# Shaping a minibinder for segregation and condensation protein B

A methionine sits at the heart of this site on segregation and condensation protein B from Bacilli. Its flexible, nonpolar side chain meets both helix 1 and helix 4 of an 87-residue minibinder.

Target sequence: MFEVDGVSYTLKFNKQKLKTIELTANTSVVGEITKNNGILRYSLIEQLFSFGLVEEKTNEAVKQKKALELFEGVVEENGLISLNMAIIEKLQDDLGFMFR

Starting binder: SFFELLVEAYQIAFRLKKGGGAVTPEEREKLRRALEELERREPEDEPAQRLIRRIKEVLASPGEIPPEVAEEFYRDIKEVVREVQAQ

Predicted starting complex, target first:
Amino acid sequence: MFEVDGVSYTLKFNKQKLKTIELTANTSVVGEITKNNGILRYSLIEQLFSFGLVEEKTNEAVKQKKALELFEGVVEENGLISLNMAIIEKLQDDLGFMFR
Amino acid sequence: SFFELLVEAYQIAFRLKKGGGAVTPEEREKLRRALEELERREPEDEPAQRLIRRIKEVLASPGEIPPEVAEEFYRDIKEVVREVQAQ
């Protein structure tokens, strides 16, 4: 969870989002995590962030242009690997055994 | 670089947490290099000091890493990676 201009955002994943992300990225998210021991390529981190991003209060998806702007800010402030680790933790929290 | 050594340590911790097992000779060398660099820096912050102790514990284990040690290693390395990347 993070806040920008008074709006709180978070990541939320479900099986439908995972399916959409895998089709869009043409790769297996679980496979990528396993192959590289928890390190994701840049483009997959971006896709997971963009599709997973919701406004916390409304649980509404964030439009792609805004999501990419927020992605750039989060990476700049926290670093890419920190975001990578946070995304994997959220995937594990939301999808359980699929990412353990 | 130092950050690269930390990321390699994270990857090792990830593998141990998810799949268990022993540290391989290649992984042992990577952890030794990370430990050497950490100690050279003489960190005073608790997360880095805790990670140093944890890496020593992992390197001292000749066989399979106990699951609780692997979990703590994973937690400890993540904290240090976050700390270093925030600088």
């Amino acid at each position: 969870m993070f806040e920008v201009d008074g709006v709180s955002y978070t990541l939320k994943f479900n099986k439908q989002k995972l399916k959409t992300i895998e089709l869009t990225a043409n790769t297996s998210v679980v496979g990528e995590i396993t192959k590289n021991n928890g390190i994701l390529r840049y483009s997959l981190i971006e896709q997971l962030f963009s599709f997973g991003l919701v406004e916390e209060k409304t649980n509404e998806a964030v439009k792609q242009k805004k999501a990419l702007e927020l992605f750039e800010g989060v990476v700049e402030e926290n670093g890419l690997i920190s975001l990578n680790m946070a995304i994997i933790e959220k995937l594990q929290d939301d999808l359980g055994f699929m990412f353990r | 670089s130092f950050f690269e050594l930390l990321v390699e340590a994270y990857q090792i911790a990830f593998r141990l947490k998810k799949g268990g097992g022993a540290v391989t000779p290649e992984e042992r060398e990577k952890l030794r290099r990370a430990l050497e660099e950490l100690e050279r820096r003489e960190p005073e912050d608790e997360p880095a000091q805790r990670l140093i102790r944890r890496i020593k514990e992992v390197l001292a284990s000749p066989g399979e890493i106990p699951p609780e040690v692997a979990e703590e290693f994973y937690r400890d390395i993540k904290e240090v990676v976050r700390e270093v990347q925030a600088q």

Each step alters the incumbent, the best design so far. All structures and outcomes here are computed predictions, untested by experiment.

## Helix 1 and the target's loop

Problem: How does changing binder Gln11 to Ile affect predicted binding?

Solution: The variant is predicted to bind far more weakly than the start, which remains the incumbent. Gln11 hydrogen-bonds to the backbone of target Asn36 and rests against Asn37 and Ile39. Isoleucine's side chain cannot make that bond, a plausible cause, though the variant has no reliable pose to inspect.

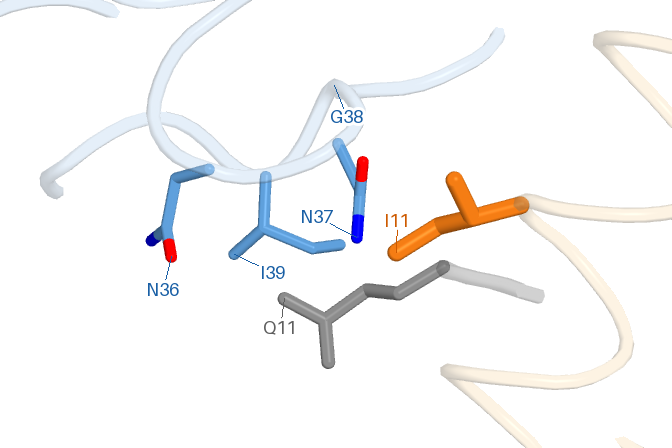
Gln11 to Ile near target Asn36, Asn37 and Ile39, with the old side chain gray, the new one orange and target residues blue. Throughout, dashed lines are the polar contacts of just the one model drawn; only those that persist from model to model count as bonds in the text.

Problem: Do binder Phe14 to Tyr and Arg82 to Leu together give a stronger binder, a weaker binder or no change?

Solution: A much weaker binder is predicted, and both are dropped. In the incumbent, Phe14 touches target Ile33, Asn37 and Gly38, while Arg82, on helix 4, touches target Met85 and forms a salt bridge with Glu89. The variant cannot be placed confidently, and neither change can be blamed alone.

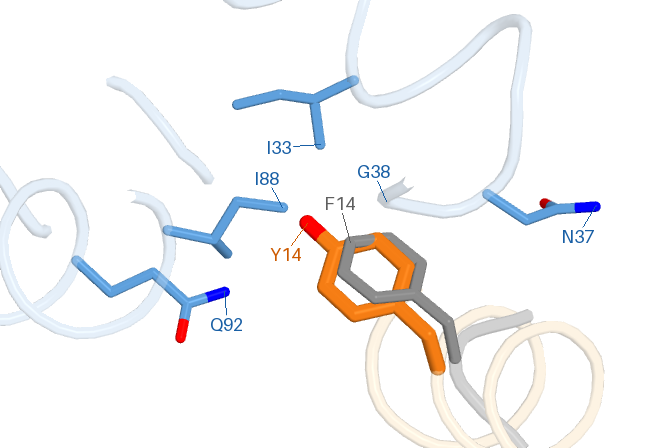
Phe14 to Tyr near target Ile33, Asn37 and Gly38.

## Helix 4 and the start of a target helix

Problem: Does binder Val81 to Ile sacrifice binding strength?

Solution: No, predicted strength improves, and the change is kept. Both side chains lie against target Ile81 and Met85, and isoleucine's extra carbon may fill this nonpolar patch better. Binder Arg82 meanwhile loses contact with target Met85.

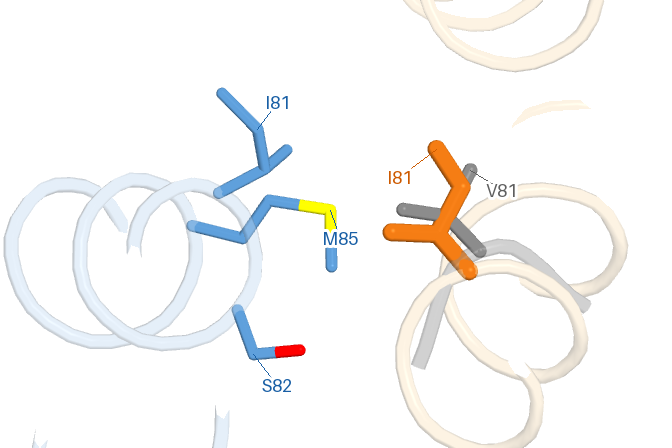
Val81 to Ile near target Ile81, Ser82 and Met85.

Problem: How does the variant with binder Gln85 to Leu compare with the incumbent?

Solution: Its modelled binding is far weaker, so Gln85 stays. Glutamine touches target Gly79 and Ile81, and hydrogen-bonds to the backbone of Ile81 and Ser82 and to the Ser82 side chain. Leucine merely touches Ser82, and binder Ile81 loses contact with target Ile81. The missing hydrogen bonds probably explain much of the loss.

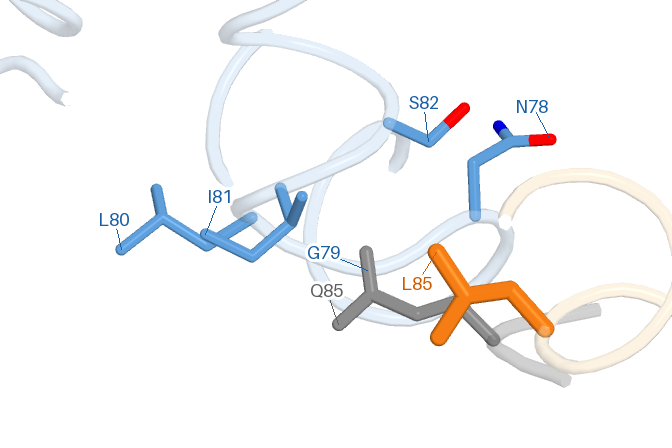
Gln85 to Leu near target Gly79, Ile81 and Ser82.

## The ends of helix 1

Problem: Does binder Phe3 to Asp count as stronger, weaker or unchanged?

Solution: Predicted binding is essentially unchanged, and the incumbent stays. Phe3 leans on target Ile81, whereas aspartate finds no lasting partner. The ring's contact therefore seems dispensable.

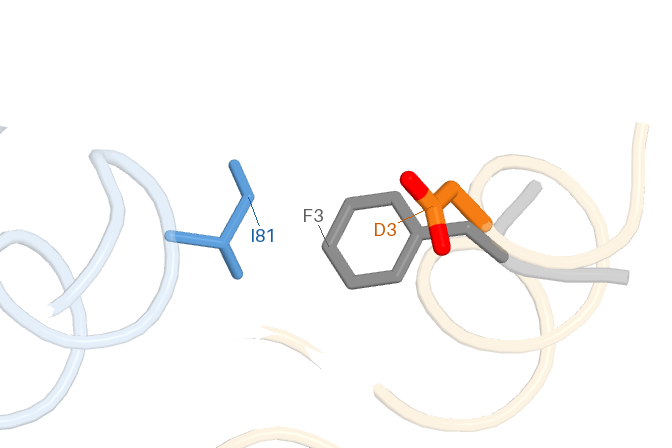
Phe3 to Asp near target Ile81.

Problem: Does binder Phe3 to Tyr cost binding strength?

Solution: Yes, computed strength falls, and the change is dropped. Both rings touch target Ile81, so the contacts do not explain why an added hydroxyl hurts.

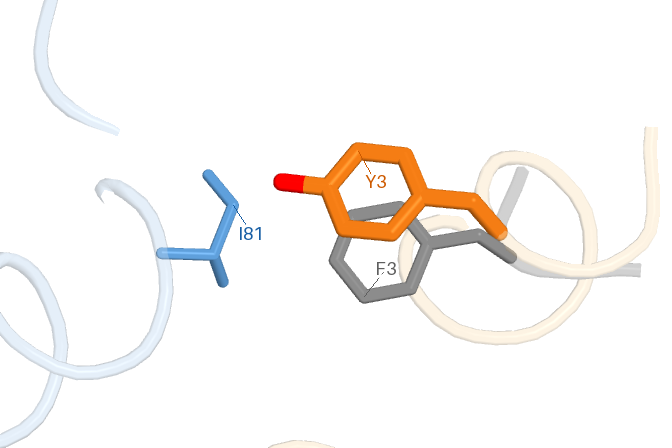
Phe3 to Tyr near target Ile81.

Problem: How does binding compare after changing binder Lys18 to Arg?

Solution: The variant is expected to bind much like the incumbent, which stays. Lys18 lies against target Arg100, with a backbone hydrogen bond between them. Arginine bonds to target Thr34 instead, perhaps an even trade.

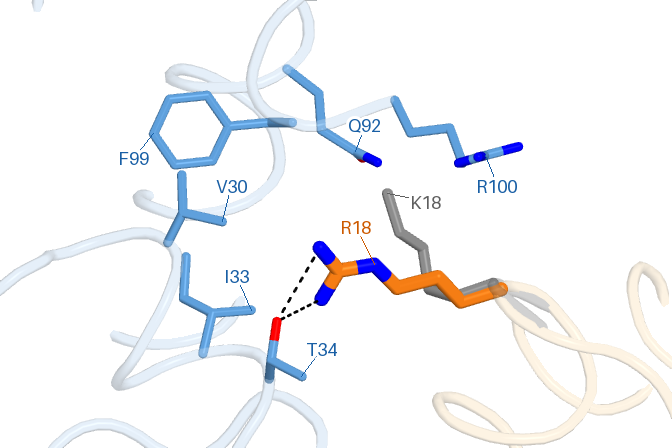
Lys18 to Arg near target Thr34 and Arg100.

Problem: Is the design stronger, weaker or unchanged with binder Arg15 to Tyr and Arg82 to Thr?

Solution: Far weaker, by prediction, so neither is kept. In the incumbent, Arg15 only grazes target Asn37, and Arg82 pairs with target Glu89. The variant lacks both positive charges and has no dependable pose, and the two effects cannot be separated.

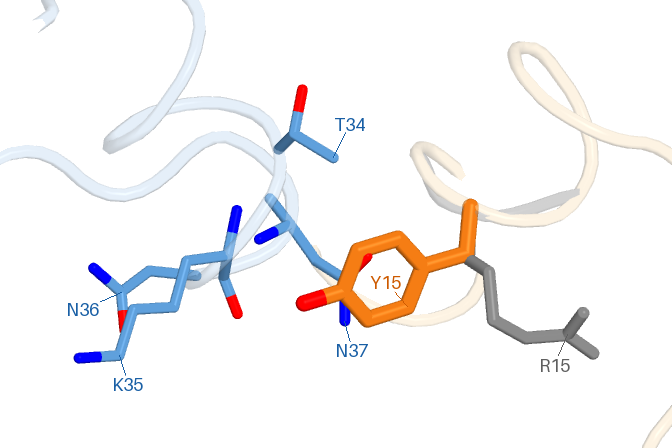
Arg15 to Tyr, laid onto the earlier design's pose, near target Asn36 and Asn37.

Problem: Do binder Phe3 to Leu and Lys18 to Phe sacrifice binding strength?

Solution: No, predicted strength rises, and both join the incumbent. Leu3 only brushes target Ile81, where Phe3 rested. Phe18 exchanges lysine's contacts with target Arg100 for packing against target Gln92. The broad ring may suit that surface, but neither change is tested alone.

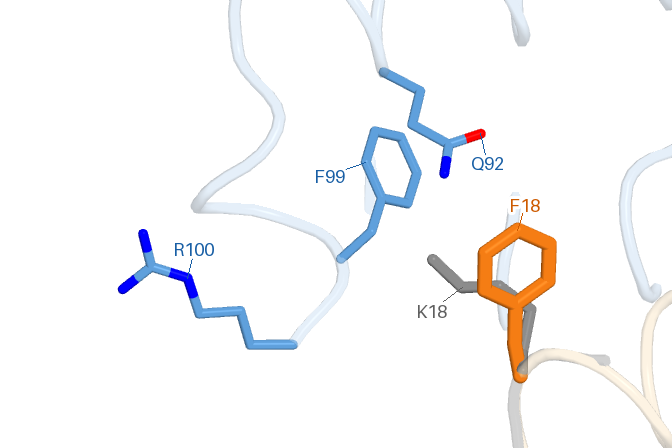
Lys18 to Phe near target Gln92, Phe99 and Arg100.

## The target's exposed backbone

Problem: How does the variant with binder Gln85 to Glu bind compared with the incumbent?

Solution: It is predicted to bind more tightly and becomes the incumbent. Glutamate keeps glutamine's contacts and adds a hydrogen bond to the backbone of target Leu80. Binder Phe14 and Phe18 also gain contact with target Phe99. Target Leu80 to Ser82 begin a helix, where free backbone NH groups and a partial positive charge likely favor a carboxylate.

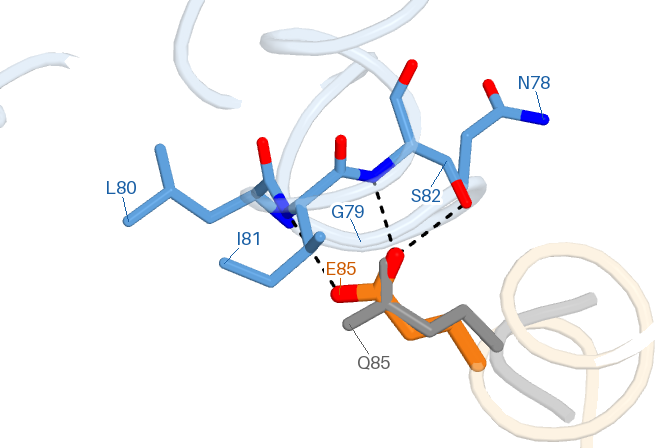
Gln85 to Glu near target Leu80, Ile81 and Ser82.

Problem: Where does binder Glu85 to Lys belong: stronger, weaker or no change?

Solution: Much weaker in the prediction, so Glu85 stays. Glutamate's hydrogen bonds vanish, and lysine makes no persistent contact with the target. A positive hydrogen-bond donor is presumably a poor match for backbone groups that are donors themselves.

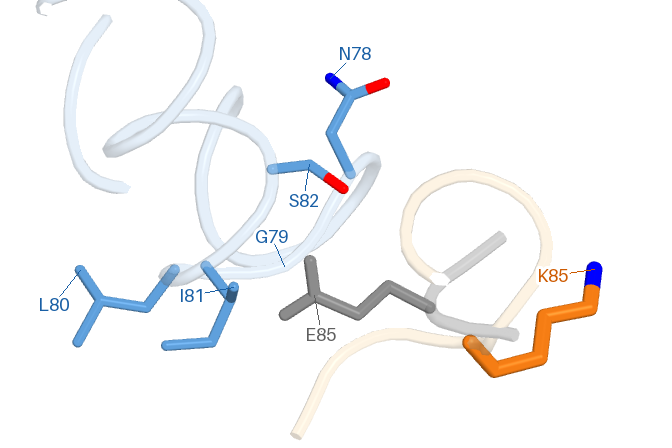
Glu85 to Lys near target Leu80, Ile81 and Ser82.

Problem: Do binder Tyr10 to Phe and Glu85 to Gln give up binding strength?

Solution: Yes, modelled strength drops, and neither is kept. On helix 1, Phe10 still touches target Gly38, Ile39 and Met85, but lacks tyrosine's hydrogen bond to the Gly38 backbone. Gln85 loses the bond to target Leu80. Undoing the earlier gain at position 85 could suffice, so the hydroxyl's value remains uncertain.

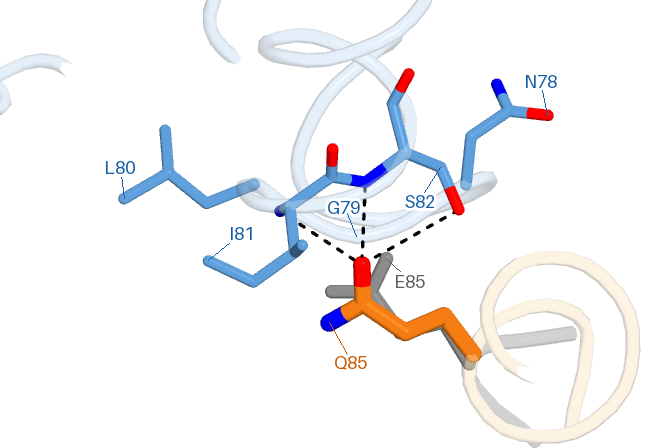
Glu85 to Gln near target Leu80, Ile81 and Ser82.

## Around target Asn37

Problem: How does binder Arg15 to Lys affect binding?

Solution: Predicted binding is about the same, and Arg15 stays. Lysine settles against target Asn37, which arginine only skims. The charge is conserved, and the fuller contact apparently adds little.

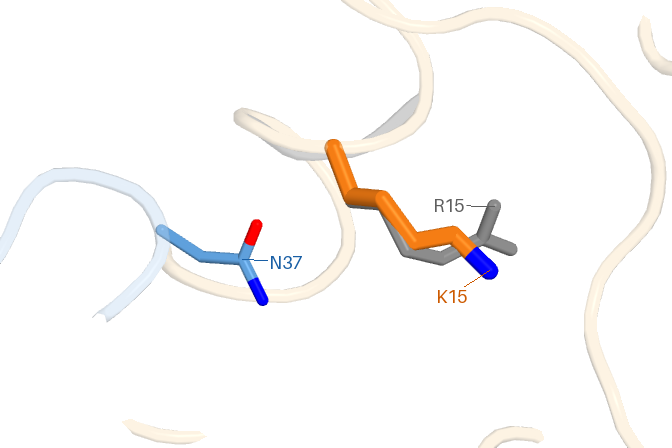
Arg15 to Lys near target Asn37.

Problem: Does binder Phe14 to Thr make the design stronger, weaker or no different?

Solution: A weaker binder is predicted, so Phe14 stays. The ring spans target Ile33, Asn37, Gly38, Ile88 and Phe99. Threonine reaches only Asn37, and its new hydrogen bond to that residue's backbone seems too little to repay the lost nonpolar packing.

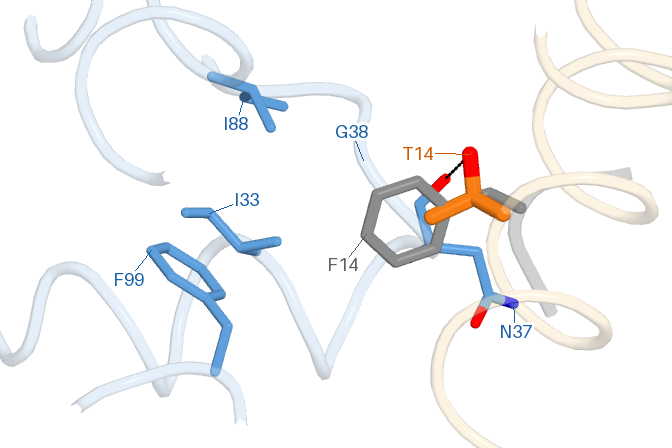
Phe14 to Thr near target Ile33, Asn37, Ile88 and Phe99.

Problem: Does binder Gln11 to Asn sacrifice binding strength?

Solution: Yes, expected strength falls, and Gln11 stays. The shorter amide bonds to the backbone of target Asn37 instead of Asn36 and no longer touches Ile39. Together with the isoleucine result, this suggests that the position needs both reach and a polar tip.

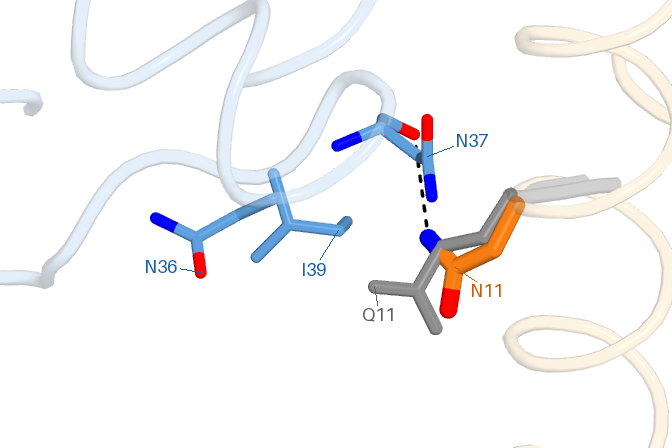
Gln11 to Asn near target Asn36, Asn37 and Ile39.

## The loop and target Glu89

Problem: How does the variant with binder Gln11 to Tyr and Arg82 to Leu compare with the incumbent?

Solution: It is computed to bind far more weakly, and both are dropped. The changes remove the amide that bonds to target Asn36 and the charge that pairs with target Glu89. Tyrosine might crowd the loop, but with paired changes and no trustworthy pose, the cause is unresolved.

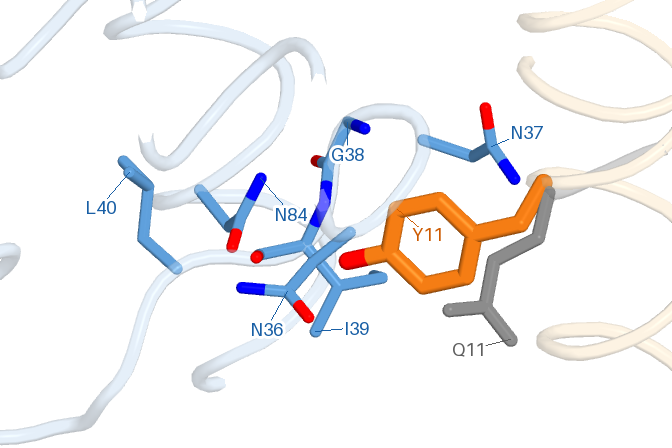
Gln11 to Tyr, laid onto the earlier design's pose, near target Asn36, Asn37 and Ile39.

Problem: Is binding stronger, weaker or unchanged with binder Lys78 to Arg?

Solution: No real change is predicted, so Lys78 stays. From helix 4, either residue touches target Met85 and forms a salt bridge with Glu89. Arginine also lies against Glu89, but binder Arg82 loses its own bridge there, so gain and loss may cancel.

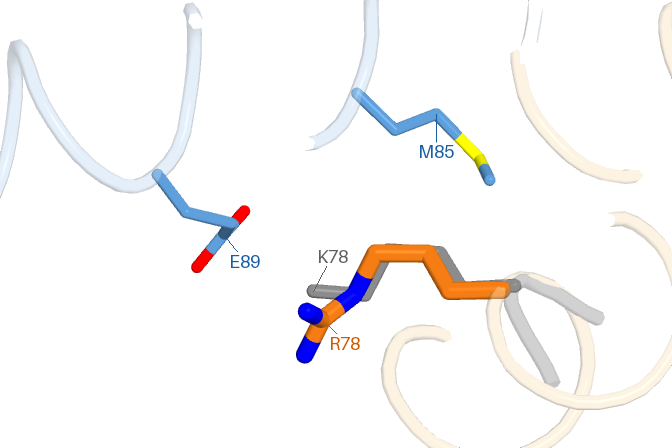
Lys78 to Arg near target Met85 and Glu89.

## The whole interface

The best design is the last incumbent, carrying Phe3 to Leu, Lys18 to Phe, Val81 to Ile and Gln85 to Glu. It is predicted to bind far better than the start, with a confidently modelled interface.

Final binder: SFLELLVEAYQIAFRLKFGGGAVTPEEREKLRRALEELERREPEDEPAQRLIRRIKEVLASPGEIPPEVAEEFYRDIKEVIREVEAQ

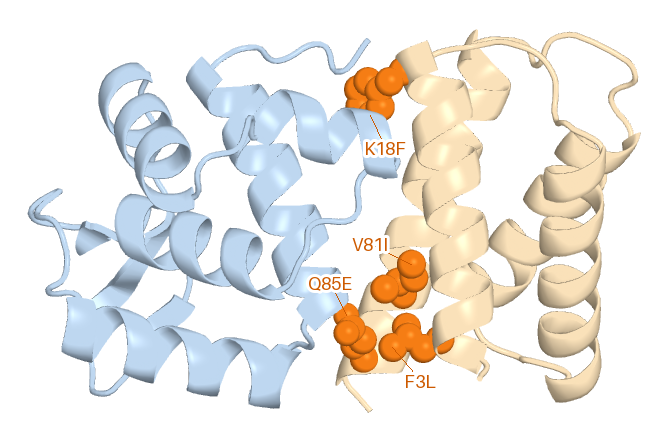
The final complex, with the target pale blue, the binder pale orange and side chains that differ from the start as orange spheres.

On binder helix 4, the predictions favor glutamate at 85 to accept hydrogen bonds from the start of the target helix, and isoleucine at 81 to cover target Ile81 and Met85. Positive side chains at 78 and 82 face target Glu89. Every variant replacing Arg82 fares much worse, although each carries another change.

On binder helix 1, they favor glutamine at 11 to reach the target backbone and a large nonpolar ring at 14. Val7 and Tyr10 cover target Ile39, though neither is tested alone. Phe18 is favored in combination with Leu3, while position 15 accepts arginine or lysine.

The predictions argue against leucine or lysine at binder position 85, isoleucine or asparagine at 11, threonine at 14 and tyrosine at 3.